Target, a bacterial HPr family phosphocarrier protein: MEHITESVLIQNKFGLHARAASVFVHTAARFSSEIKIGRNGDNDFVNGKSILGVLCMAVSPGNKIIIRAIGKDARVAMDALIELVNNKFGEEE

Starting binder, a nanobody: QVQLVESGGGLVQAGGSLRLSCAASGFISSDAPMAWYRQAPGKEREWVAAIYPLNDSTKYADSVKGRFTISRDNAKNTVYLQMNSLKPEDTAVYYCYVNDSSGYWGQGTQVTVSA

The site is largely helical. One target helix presents R75, V76, D79, A80, E83 and N87, with K72 and D73 just before it. Another ends near R30, followed by F31 and S32 in a loop, and the target's M1 and E2 also take part.

At the start, the nanobody's CDR2 lies against V76, D79 and E83, while CDR3 meets R30, F31, D73 and V76. Its framework reaches M1, E2, K72, R75 and V76. Numbering runs sequentially along each chain, not by an antibody scheme.

All structures and binding effects here are computed, and none is an experimental finding. Every swap is in the binder, and each trial is made on and compared with the running best.

## Trial 1: Position 101

What does S101→N in CDR3 do?

Result: Predicted binding is about the same, so the starting design stays. Serine only grazes the target's R30, and so does asparagine. Either small polar side chain seems to fit here.

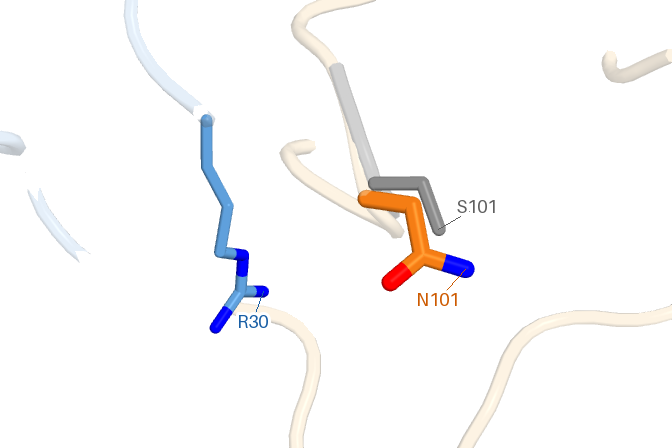
S101→N near target R30, with the old side chain in gray, the new in orange and target residues in blue. The close-ups each come from a single predicted structure, whose polar contacts are dashed; the discussion ignores those that don't recur across predictions.

## Trial 2: A ring at 101

How does S101→Y fare?

Result: The calculation strongly disfavors it, and S101 stays. The model can no longer place the binder reliably. Since asparagine is tolerated, the ring may be too bulky, though serine's faint contact with target R30 does not explain so large a loss.

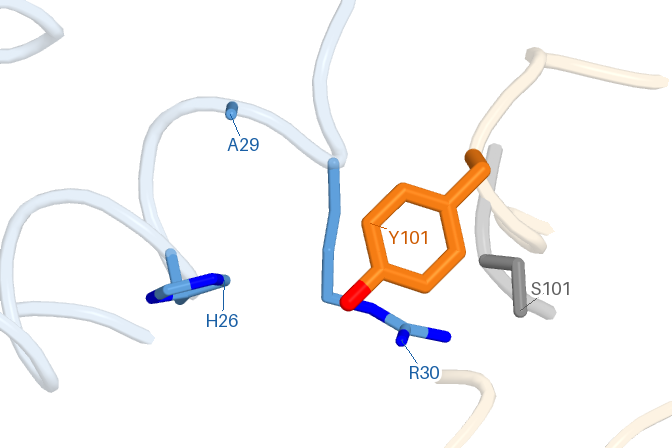
S101→Y with target H26, A29 and R30.

## Trial 3: The hydroxyl at 52

What happens with Y52→F in CDR2?

Result: It scores far below the running best and is dropped. Tyrosine rests against target V76 and D79 and hydrogen bonds to D79. Phenylalanine keeps the ring but lacks the hydroxyl, and its binding position is uncertain. The hydroxyl probably helps seat the ring beside this polar stretch of helix.

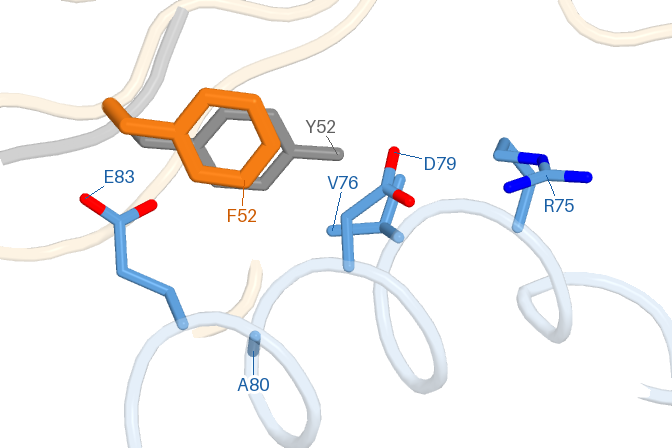
Y52→F, laid onto the earlier design's pose, with target V76, D79 and A80.

## Trial 4: Along CDR3

What comes of combining N99→A, S102→T and G103→P?

Result: The set is predicted to improve binding and becomes the running best. A99 gives up asparagine's side-chain hydrogen bonds to target R30, but keeps the backbone bond and the contact with F31. P103 lies against target F31 and S32, where glycine only brushed R30. T102, like serine, hardly reaches R30.

Elsewhere, binder D100 gains a backbone hydrogen bond to R30, while Y52 loses its hydrogen bond and K59 its salt bridge to target D79. Proline may add nonpolar contact and stiffen the loop, but no swap can be credited alone.

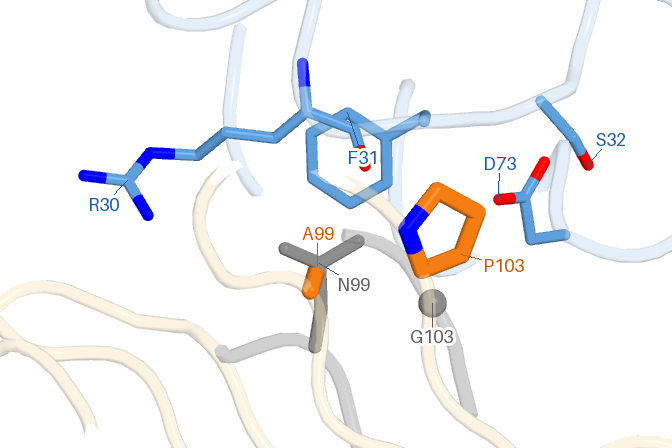
N99→A and G103→P with target R30, F31 and S32.

## Trial 5: CDR2 and CDR3 together

How do N55→T, D100→A and T102→R compare?

Result: They score level with the running best and are not kept. N55 has no steady contact, whereas T55 touches and hydrogen bonds to target E83. A100 loses aspartate's salt bridge and backbone bond to target R30, and R102 remains peripheral.

Binder S29 and D31 gain hydrogen bonds to R30, and Y52 regains its bond to D79. However, L54 leaves target E83 and N87, and A99 loses its backbone bond. Gains and losses may cancel.

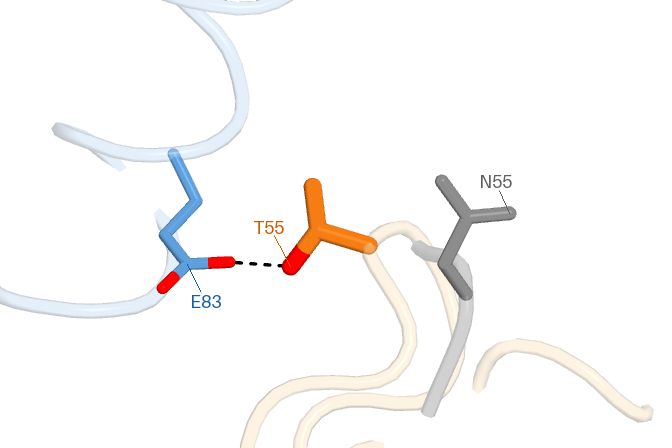
N55→T beside target E83.

## Trial 6: The charge at 100

What does D100→A do alone?

Result: It is predicted to be tolerated, without gain, so D100 stays. The salt bridge to target R30 disappears, but the backbone hydrogen bond survives. Binder Y37 and Y52 gain hydrogen bonds to the target's K72 backbone and D79, respectively. The charge at 100 appears dispensable.

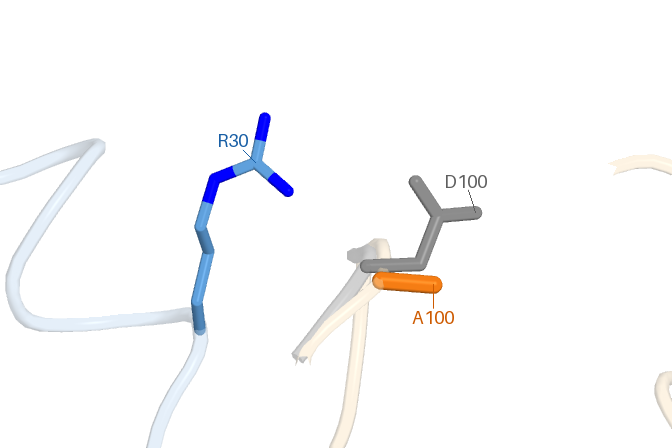
D100→A beside target R30.

## Trial 7: Smaller side chains in CDR3

What follows from A99→G, D100→A and P103→A?

Result: This variant is expected to be a much weaker binder and is dropped. It has no dependable modelled position. A99 and P103, which both meet target F31, are trimmed together. Since D100→A is tolerated alone, suspicion falls on those two swaps.

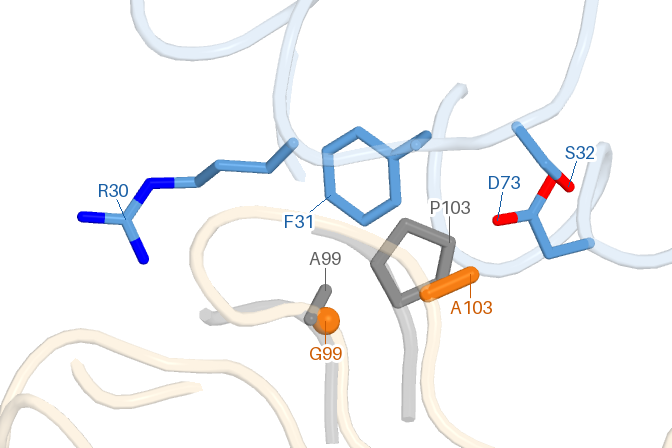
P103→A and A99→G with target R30, F31 and S32.

## Trial 8: The methyl at 99

And A99→G by itself?

Result: It is predicted to impair binding severely, so A99 stays. Glycine keeps the backbone bond to target R30 but loses contact with F31, and binder D100 loses its own backbone bond to R30. Gains from P33 to target V76 and Y52 to D79 do not compensate.

Alanine's methyl probably fills space by F31 and restrains the loop. This swap could be enough to account for trial 7.

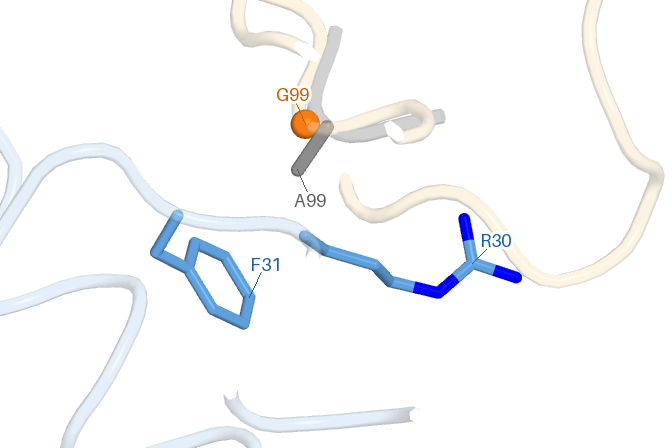
A99→G with target R30 and F31.

## Trial 9: Aromatic positions

What is the effect of Y52→A, Y97→F and T102→F?

Result: The calculation disfavors them by a wide margin, and none is kept. No reliable complex emerges. A52 removes the ring covering target V76, D79 and A80, while F97 lacks the hydroxyl that bonds to D73. F102 adds bulk at the edge. Trial 3 makes position 52 a likely contributor, but the effects are not separated.

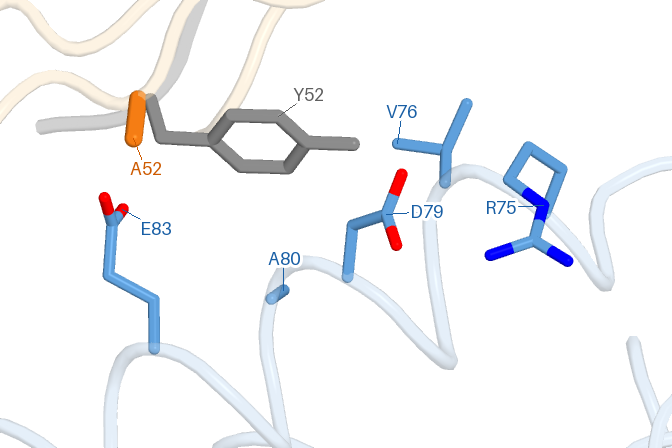
Y52→A, laid onto the earlier design's pose, with target V76, D79 and A80.

## Trial 10: CDR1 and CDR2

How do A32→E, L54→K and S57→N fare?

Result: They score far below the running best and are discarded. Before the swaps, binder A32 skims target R30, L54 lies against E83 and N87, and S57 hydrogen bonds to E83. Glutamate near R30 and lysine near E83 look complementary, yet the model cannot settle on a placement. Longer side chains may fit poorly, though the cause is unresolved.

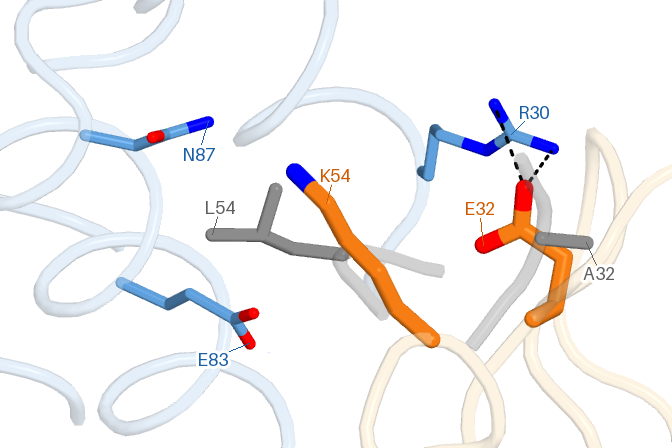
L54→K and A32→E with target R30, E83 and N87.

## Trial 11: Positions 55, 101 and 102

What about N55→T, S101→D and T102→R?

Result: The combination is predicted to be advantageous and becomes the running best. T55 again touches and hydrogen bonds to target E83, and binder D31 gains a backbone bond to R30. L54 loses E83 and N87, and A99 loses its backbone bond. D101 only skims target A29, and R102 only skims R30.

Unlike trial 5, this variant keeps D100 and adds D101. Extra negative charge near R30 may help, but the direct contacts do not establish that.

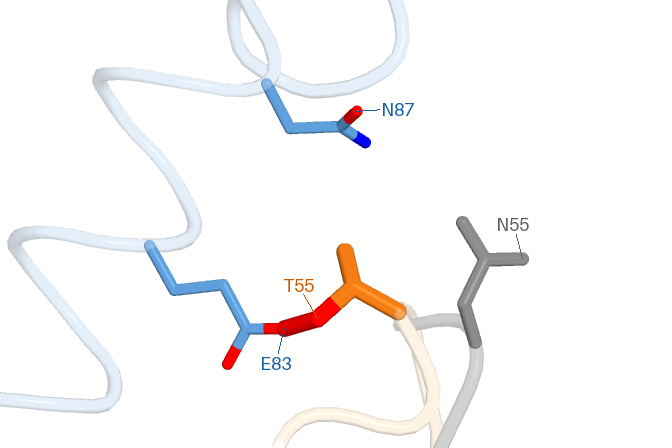
N55→T with target E83 and N87.

## Trial 12: Across the three loops

What do P33→A, A50→S and Y97→R bring?

Result: They are predicted to be very damaging and are dropped. The binder's placement becomes uncertain. The swaps remove a proline resting on target R30, add polarity beside V76, and replace the tyrosine that contacts D73 and V76. Arginine could in principle pair with D73, but may not replace a ring's fit. No swap is isolated.

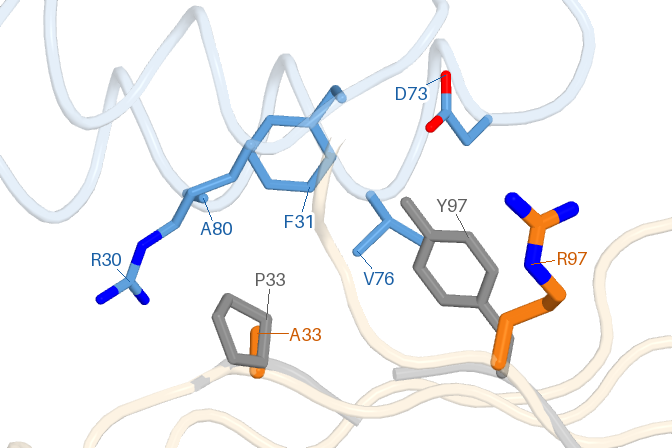
P33→A and Y97→R, laid onto the earlier design's pose, with target R30, D73 and V76.

## Trial 13: Position 99 in a new setting

How does A99→G behave in the current design?

Result: Again the variant is expected to be a much weaker binder, and A99 stays. Alanine sits against target R30 and F31, whereas glycine scarcely reaches either. Binder P33 gains contact with F31, evidently not enough. The repeat supports a role for the methyl group.

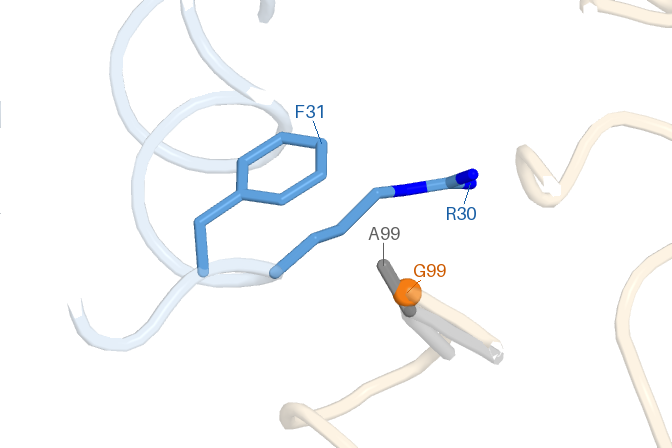
A99→G beside target R30 and F31.

## Trial 14: A ring at 55

What does T55→Y in CDR2 do?

Result: The calculation favors it, making this the running best. Threonine's hydrogen bond to target E83 goes, but tyrosine lies across both E83 and N87. Binder Y52 also gains a hydrogen bond to the backbone of target V76. Broader coverage of the helix seems worth more here than the lost bond.

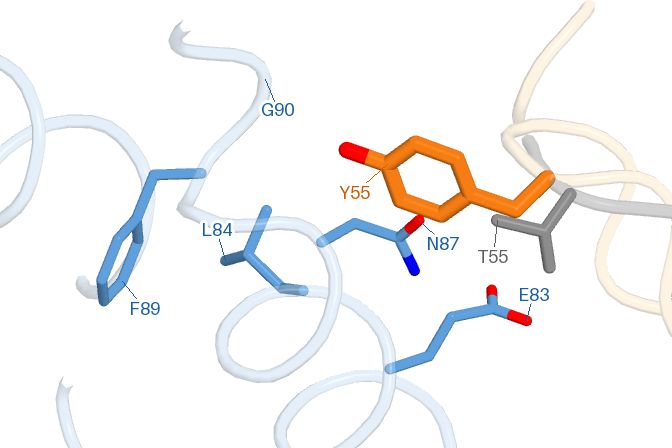
T55→Y with target E83, L84 and N87.

## Trial 15: Position 103

What happens with P103→T?

Result: Predicted binding hardly changes, so P103 stays. Threonine meets target F31 and S32 as proline does, and binder D100 gains a salt bridge to R30. A compact side chain seems sufficient, even without proline's ring.

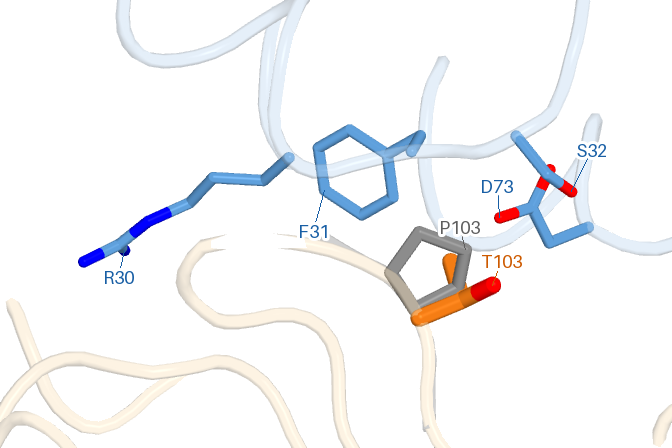
P103→T with target F31 and S32.

## Trial 16: Positions 55, 57 and 99

How do Y55→V, S57→K and A99→S compare?

Result: They score far below the running best and are dropped. V55 keeps target E83 but loses N87. K57 replaces serine's hydrogen bond to E83 with a salt bridge, and S99 hydrogen bonds to R30 while still touching F31. Binder Y52 and K59 regain their bonds to D79, and Y97 regains contact with V76.

Meanwhile, binder D31 and P33 lose their hold on R30. That loss and the smaller residue at 55 may outweigh the new polar bonds, though the swaps share the blame.

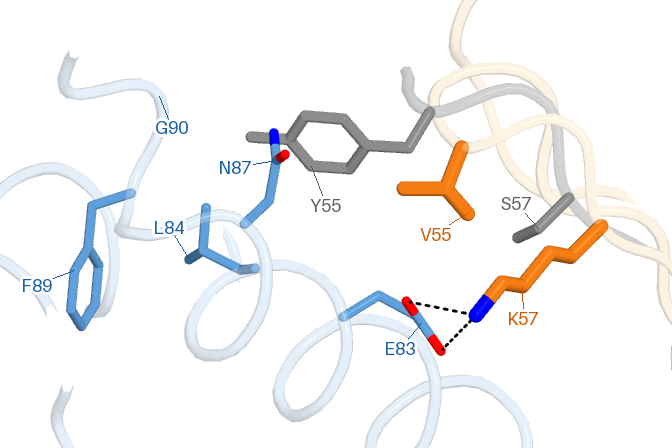
Y55→V and S57→K with target E83 and N87.

## Trial 17: A ring at 100

What comes of D100→Y?

Result: It is predicted to be tolerated but no better, so D100 stays. Both residues hydrogen bond to target R30 through the backbone. Together with the alanine variant, this suggests that the side chain matters little.

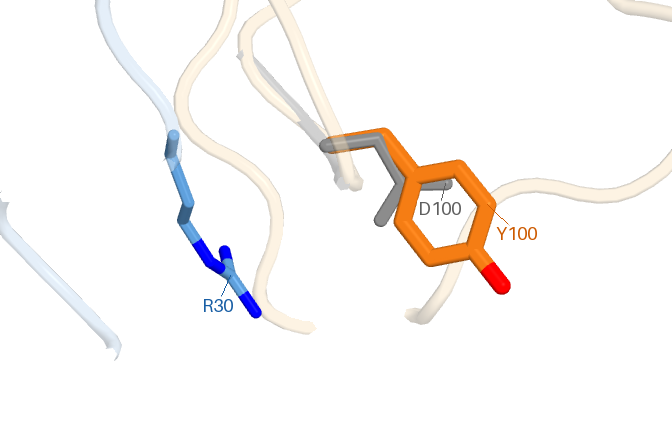
D100→Y beside target R30.

## Trial 18: Positions 31, 52 and 102

What is the effect of D31→Y, Y52→M and R102→W?

Result: The set is predicted to impair binding greatly and is not kept. The model finds no trustworthy arrangement. Y31 cannot form aspartate's salt bridge to target R30. M52 lacks both the ring that covers V76, D79 and A80 and the hydroxyl for hydrogen bonding. W102 adds bulk at the margin. Any of these could contribute.

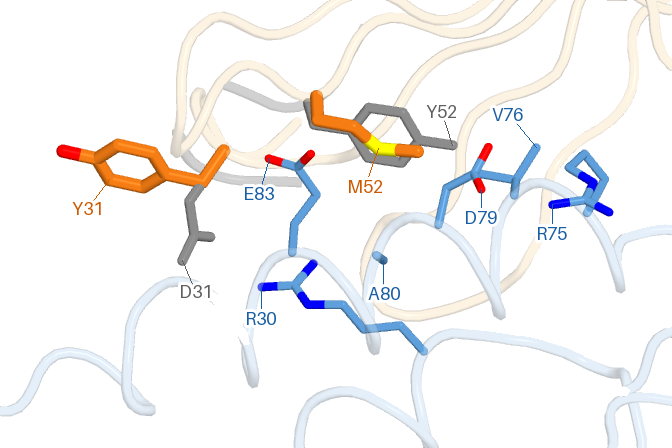
Y52→M and D31→Y with target R30, V76, D79 and A80.

## The final design

The overall best is the design from trial 14: QVQLVESGGGLVQAGGSLRLSCAASGFISSDAPMAWYRQAPGKEREWVAAIYPLYDSTKYADSVKGRFTISRDNAKNTVYLQMNSLKPEDTAVYYCYVADDRPYWGQGTQVTVSA

Relative to the start, it carries N55→Y, N99→A, S101→D, S102→R and G103→P. It is expected to be a much stronger binder, and its interface is modelled with confidence.

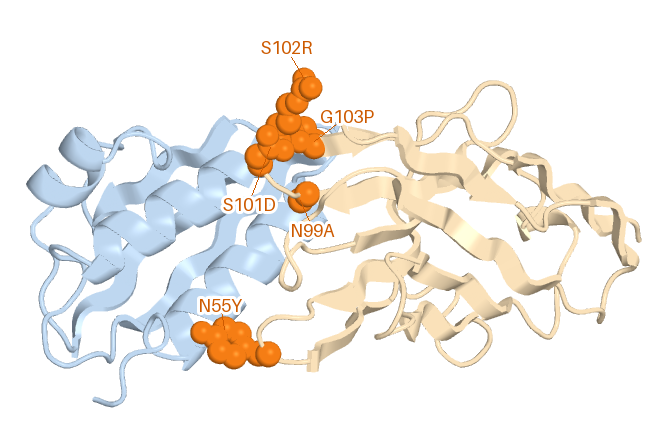
The final complex, with the target in pale blue, the binder in pale orange and side chains that differ from the start as orange spheres.

## What this target wants

Along the target helix from V76 to N87, the predictions favor tyrosines at binder positions 52 and 55. Y52 covers V76, D79 and A80, and even phenylalanine substitutes poorly. Y55 spans E83 and N87, with S57 hydrogen bonding to E83. Binder Y97 bonds to target D73, although it is never tested alone. Framework residues Y37, E44 and W47 add untested contacts with target K72, V76, M1 and R75.

Around target R30 and F31, the predictions favor compact side chains: alanine at 99, and proline or threonine at 103. Binder D31 forms a salt bridge with R30, and P33 rests against R30 and F31. Position 100 works through its backbone and accepts aspartate, alanine or tyrosine, while 101 suits small polar residues.

The calculations argue against glycine at 99, tyrosine at 101 and replacing Y52. They also give little reason to trade close fit for charge pairing, since a salt bridge gained does not reliably improve predicted binding here.